The target is DNA topoisomerase IV subunit A from an unclassified Hydrogenophilales bacterium, possibly a single domain of it.

Target sequence: MAVEDGQIPLPPVPTTGDWVAVAASNGKALVFPIEEVKEGTGGKGVQLIKLDAGEKMTALTVFDGQTLMVEGAGKGKRSGRLKLSGENLARYRTHRAKKGSLLEKGMVASRLWKD

Starting minibinder sequence: SRARLFFLILGDLGPEPARVIMARAERLGAEPVSLEQLAEDRYRITFSNGSSAVYEIKDDRATLLEEN

Structure prediction before any mutation:
């Protein structure tokens, strides 16, 4: 798309649209913009998070990219919750099909949801 | 188009499970919005209308176990 008034094109603004959050049995999670889920992957699934043998995706949600609720089994307890926002959420921001980052307190998430 | 993106997202479960889930979403007039693993081959899918369904997903098949 051409810029009509001669201004340089602004970079894409990552402030709107849906985001994807995914977590795995290895205690890792990541978030990325839903636009990274691209048509043309051959009719199979789209890899969302990079997993080693024996690891499985354990939770997935679409959310607003601002606040993510997390529930899962943590160290020493059967269930715990995290509320991720700001810099605490930003540490999980990456691209589709990456390994992600460990959740706090050794948590393995079983549920993710938008606030 | 958002339904198409959810189809691609759910495709990690396999093409047939994704198709089954999206067919339910269409019947409900809703979209899938989350997945929760309940056990090794068992998943809860929640839809935008607040309803949910539990599936056993294995070997590119999805079997409805429960709906709420």
């Amino acid at each position: 798309m051409a810029v009509e008034d001669g201004q340089i094109p602004l970079p894409p603004v990552p402030t709107t649209g849906d985001w994807v959050a995914v977590a795995a049995s290895n205690g890792k999670a990541l978030v990325f913009p839903i636009e990274e889920v691209k048509e043309g992957t051959g009719g199979k699934g789209v890899q969302l998070i990079k997993l080693d043998a024996g690891e499985k995706m354990t939770a997935l949600t679409v959310f607003d990219g601002q606040t993510l609720m997390v529930e899962g089994a943590g160290k020493g307890k059967r269930s715990g919750r995290l509320k991720l926002s700001g810099e605490n959420l930003a540490r999980y921001r990456t691209h589709r099909a990456k390994k992600g980052s460990l959740l706090e307190k050794g948590m393995v998430a079983s549920r993710l949801w938008k606030d | 188009s958002r339904a198409r993106l959810f189809f691609l997202i759910l495709g990690d479960l396999g093409p047939e499970p994704a198709r089954v889930i999206m067919a339910r979403a269409e019947r409900l007039g809703a979209e899938p919005v989350s997945l929760e693993q309940l056990a090794e081959d068992r998943y809860r899918i929640t839809f935008s209308n607040g309803s949910s369904a539990v599936y056993e997903i294995k070997d590119d098949r999805a079997t409805l176990l429960e709906e709420n």

All structures and binding outcomes here are computed predictions, and none was tested by experiment.

The first design made the replacement S34K in the starting binder and was predicted to diminish binding. Binder S34, on the first strand, had rested against target T61. With lysine there, the complex could not be modelled reliably, perhaps because a long, charged side chain fitted poorly. The starting sequence remained the template, the best design so far and the basis for the next.

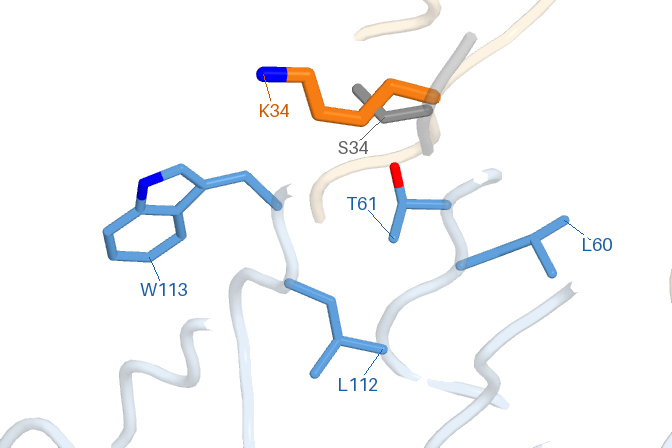
S34K near target L60, T61, L112 and W113, with the old side chain in gray, the new one in orange and target residues in blue. Dashes in these pictures mark polar contacts in a single prediction; only those that persist from model to model count as bonds in the text.

V33L and L35S, made together, were predicted to diminish binding. In the template, binder V33 formed backbone hydrogen bonds with target T61 and V62, while binder L35 paired backbones with target L60 and packed against it. The variant had no dependable bound structure. Serine would give up that hydrophobic packing, but either replacement could have been responsible, and neither was kept.

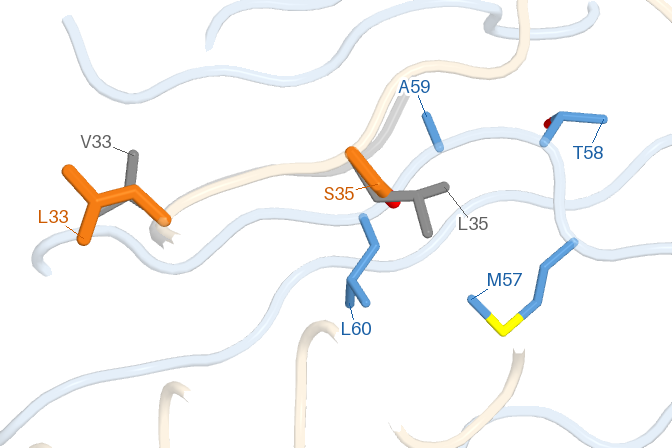
L35S and V33L, shown with target M57, T58, A59 and L60.

Combining G11L with L35P also diminished predicted binding, leaving the template unchanged. Binder G11, in the first helix, had only grazed target G45, and the variant's placement was uncertain. Proline lacks the backbone NH used in strand pairing, so it plausibly disrupted the link to target L60, although its effect could not be separated from that of G11L.

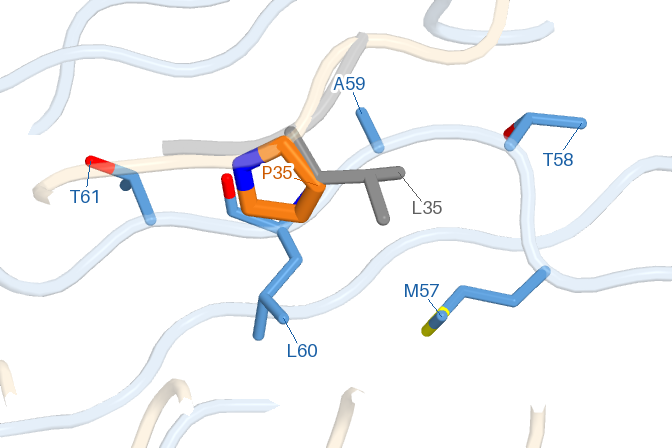
L35P laid onto the template's pose, beside target residues M57 through T61.

With L8I and Q37H, predicted binding stayed about the same. Binder L8 had packed against target V37, E39 and V46, whereas I8 met V20, I34, V37 and L60, a more uniformly hydrophobic set. Binder H37 preserved the glutamine's backbone pairing and packing with target T58, and binder E40 gained a backbone hydrogen bond to target K56. The rearrangement brought no net benefit and was not carried forward.

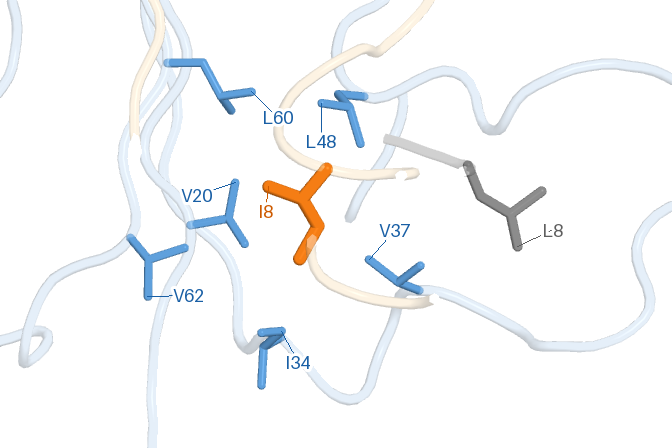
L8I among target V20, I34, V37, L48, L60 and V62, with the old binder laid onto the new pose.

The pair F6M and P15R was predicted to boost binding and became the template. In the binder's first helix, M6 packed against target V62 as the phenylalanine had, and D12 gained contact with target M57. Neither proline nor arginine at position 15, in the second helix, touched the target steadily. Flexible methionine may have let the helix settle better, but the contacts did not reveal which replacement helped.

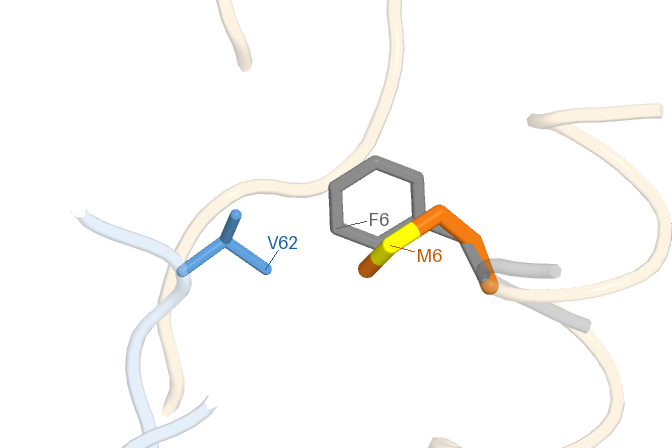
F6M next to target V62.

On this new template, S34K was predicted to diminish binding sharply and was discarded. Serine had again lain against target T61, and lysine again left no credible model of the complex. The same result in two backgrounds suggested that this spot had little room for a long side chain, or little tolerance for positive charge near target R111.

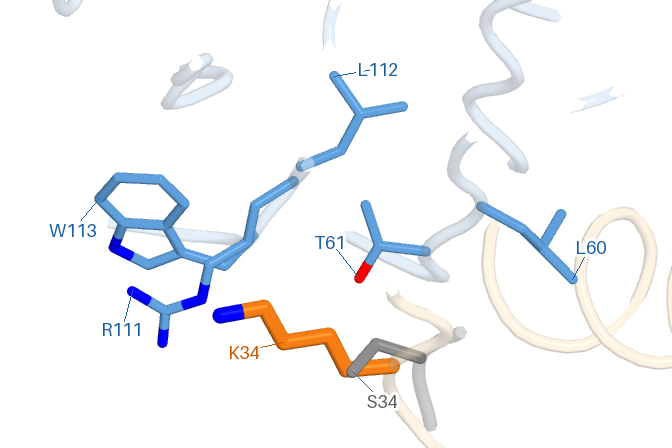
S34K laid onto the template's pose, with target L60, T61, R111, L112 and W113.

L35V boosted predicted binding and was adopted. Binder V35 retained the backbone pairing and packing with target L60, while giving up the leucine's contact with target A59. The gain therefore did not come from extra contacts. Valine branches at its beta carbon and favors extended backbones, so it may have steadied the strand while staying hydrophobic enough for L60.

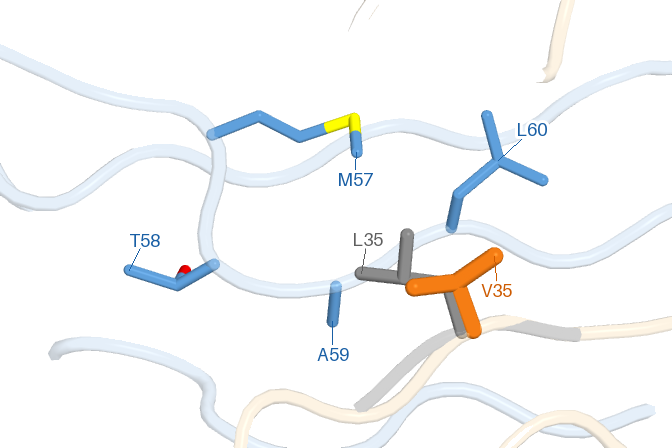
L35V alongside target M57, T58, A59 and L60.

The replacement L13I was predicted to diminish binding, so the template stood. Binder L13, in the first helix, had packed against target M57, but isoleucine hardly reached it, and neighboring binder D12 lost its contact with M57 too. Branching close to the backbone, apparently useful on the strand, seemed here to cost the reach needed to cover the methionine.

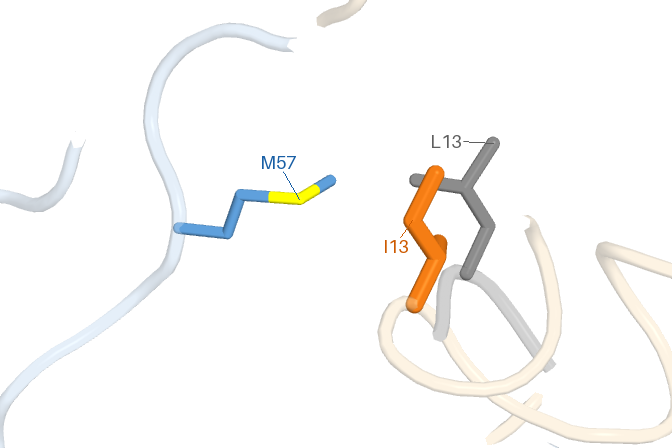
L13I and target M57.

A steep fall in predicted binding followed I9P, which was dropped. Binder I9 had sat in a hydrophobic patch formed by target I34, V37, L48 and L60. With proline, no reliable complex emerged. The replacement probably did double damage, removing a well-buried side chain and breaking the hydrogen bonding of the helix that carried it.

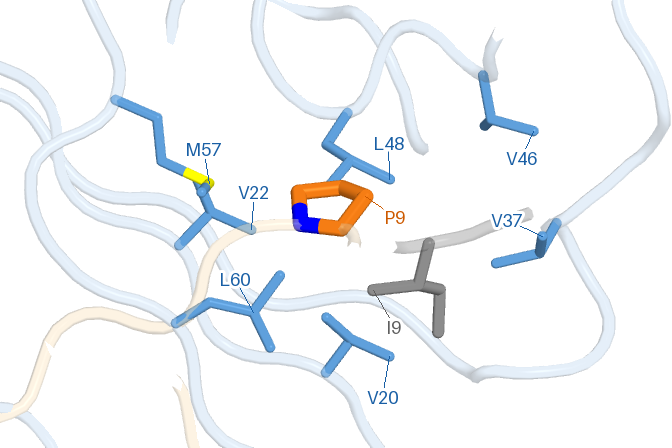
I9P laid onto the template's pose, amid target V20, V22, V37, V46, L48, M57 and L60.

Together, R2F and V33T were predicted to diminish binding greatly, and neither was retained. Binder R2, at the start of the first helix, had formed a salt bridge with target D18, whereas F2 packed against target I34 instead. Binder T33 kept the backbone pairing with target V62 and added a backbone hydrogen bond to T61, and binder D12 gained contact with target L48. Losing the charge pair may have outweighed these additions, though the more polar strand residue could also have contributed.

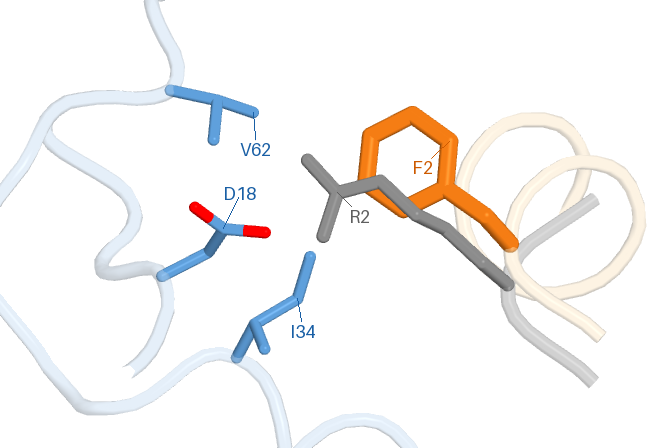
R2F with target D18, I34 and V62.

G11Q with T46E was predicted to boost binding substantially, and this design became the template. Neither original residue had a steady target contact. Binder Q11 now brushed the target loop of G43, K44 and G45, while binder E46, on the second strand, formed a salt bridge with target R111. The new charge pair was an appealing explanation, but replacing glycine could also have stabilized the first helix, so the credit could not be assigned.

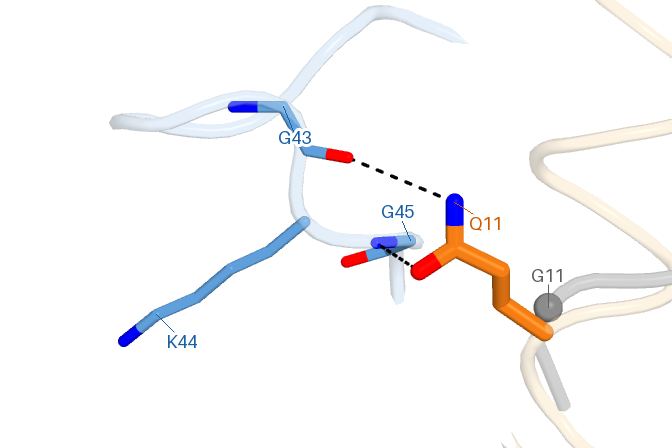
G11Q facing target G43, K44 and G45.

M6P sharply diminished predicted binding and was set aside. Binder M6 had packed against target V62, and the proline variant could not be placed on the target with confidence. Both phenylalanine and methionine had been accommodated here, which pointed to proline's distortion of the helix, along with its short reach, as the likely cause.

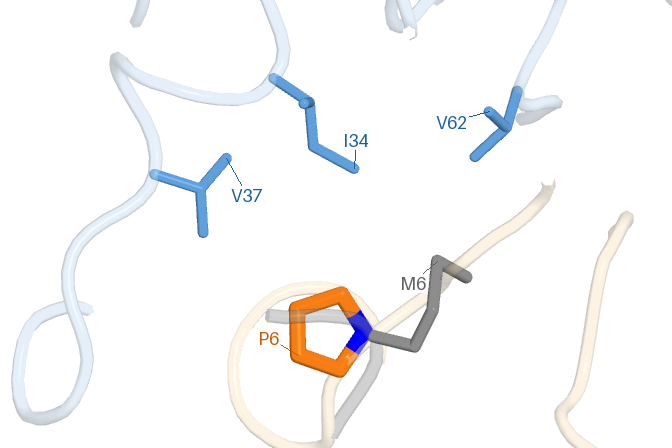
M6P near target I34, V37 and V62.

Predicted binding received a boost from Q37T, which entered the template. Like the glutamine, binder T37 paired backbones with target T58 and packed against it. It added a side-chain hydrogen bond to the T58 backbone and a backbone pairing with target S110, and neighboring binder E36 gained a salt bridge with target R111. Threonine's preference for strands, combined with a hydroxyl held near the main chain, probably suited this end of the pairing.

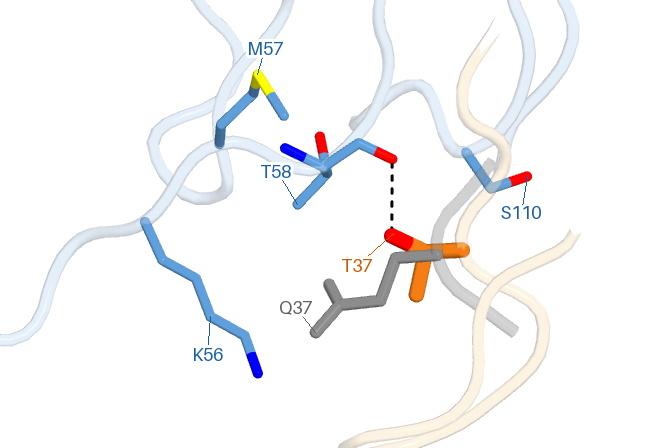
Q37T with target K56, M57, T58 and S110.

Q11H was predicted to diminish binding and was not kept. In the current template, binder Q11 both packed against target G45 and hydrogen-bonded to its backbone. Histidine retained only the packing, although binder V35 picked up contact with target M57. A glycine-rich loop offers mainly backbone groups, which the flexible glutamine amide presumably reached more easily than a rigid ring could.

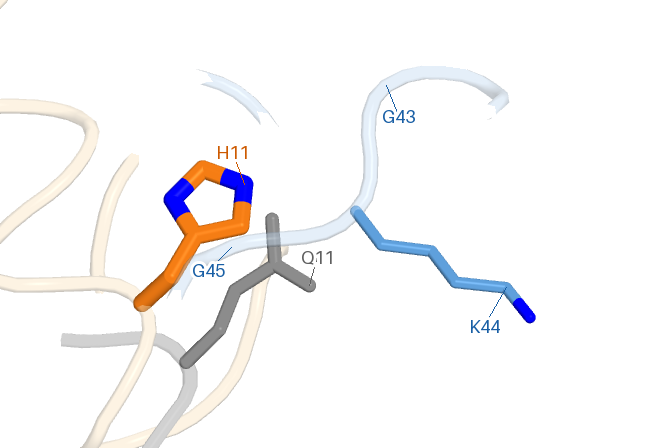
Q11H beside target G43, K44 and G45.

The design carrying R2L and D12H diminished predicted binding, and the template was retained. Binder R2 had been forming its salt bridge with target D18 while packing against I34, and leucine scarcely touched either. Binder D12 had contacted target L48 and M57, but H12 kept only M57, and binder L13 lost its hold on that methionine. Both replacements thinned the helix's contacts, so either might have explained the decline.

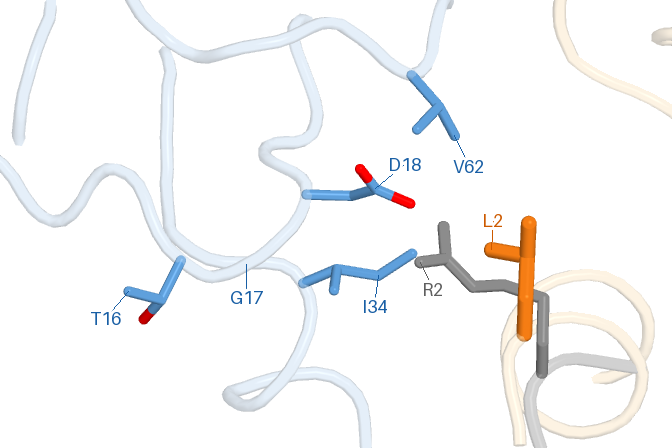
R2L near target T16, G17, D18, I34 and V62.

For L5F with E36D, the prediction was greatly diminished binding, and both were rejected. Binder F5 kept the leucine's contacts with target I34 and V37 and added E35. The shorter binder D36 still touched target R111 but no longer formed the salt bridge. Along the helix, binder R2 lost its packing on target I34, R4 its salt bridge with target E39, and Q11 its packing on target G45. The bulky ring may have displaced the helix while the strand lost a charge pair.

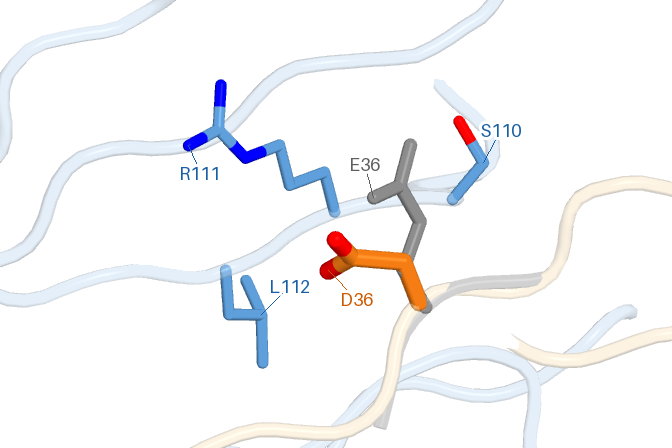
E36D with target S110, R111 and L112.

E36L alone was predicted to diminish binding markedly and was not adopted. Leucine still packed against target R111 but could not form the glutamate's salt bridge, and binder R15 lost a hydrogen bond it had been making to the backbone of target G43. This single replacement suggested that position 36 needed to pair with the arginine's charge as well as touch it.

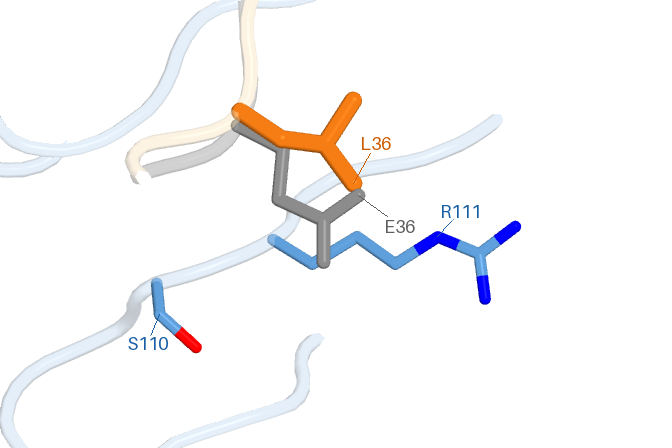
E36L beside target S110 and R111.

R2K combined with L5F was predicted to diminish binding, so the template stayed. Binder K2 touched target D18 and I34 but formed no salt bridge, despite its positive charge. Binder F5 again added target E35 to its contacts with I34 and V37. Binder R4 and Q11 once more lost their salt bridge to target E39 and packing on target G45, respectively, and binder D12 lost contact with target L48. The recurring losses hinted that phenylalanine shifted the helix, though L5F was never tried alone.

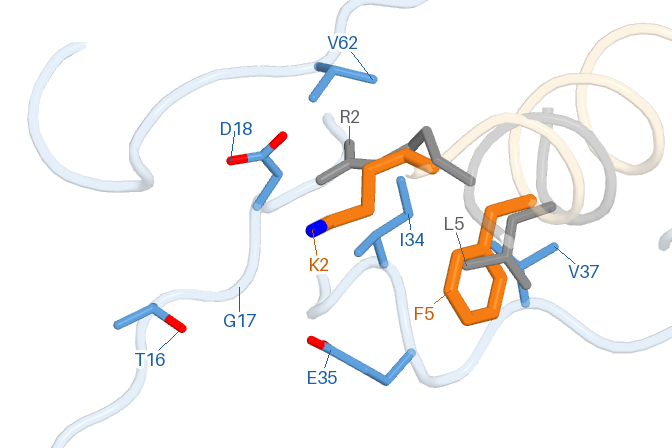
R2K and L5F with target T16, G17, D18, I34, E35, V37 and V62.

The best design overall carried F6M, G11Q, P15R, L35V, Q37T and T46E. It was predicted to bind far better than the starting binder, with a confidently modelled interface.

Final sequence: SRARLMFLILQDLGREPARVIMARAERLGAEPVSVETLAEDRYRIEFSNGSSAVYEIKDDRATLLEEN

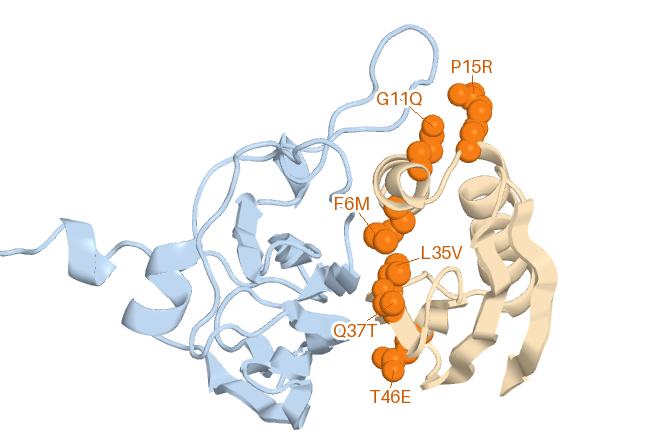
The whole final complex, with the target in pale blue, the binder in pale orange and side chains that differ from the start as orange spheres.

The predictions favored a binder that laid an unbroken helix over the target's hydrophobic surface. Binder L5, L8 and I9 covered the region around target I34, V37, V46, L48 and L60, with M6 on target V62 and D12 and L13 on target M57. Aliphatic side chains or methionine suited the hydrophobic positions, with leucine preferred over isoleucine at 13. Beside the helix, binder residues 33 to 37 paired with the target strand running from T58 to V62, favoring small serine at 34, valine at 35 and threonine at 37.

Polar contacts framed this core: binder R2 and R4 paired with target D18 and E39, binder E36 and E46 with target R111, and binder Q11 and R15 with the backbone of target G45 and G43. The predictions argued against proline in the contact helix, lysine at 34, histidine at 11 and removing the charge at 36. More tentatively, because these replacements came only in pairs, they also disfavored giving up R2, shortening E36, placing phenylalanine at 5, and putting serine or proline at 35.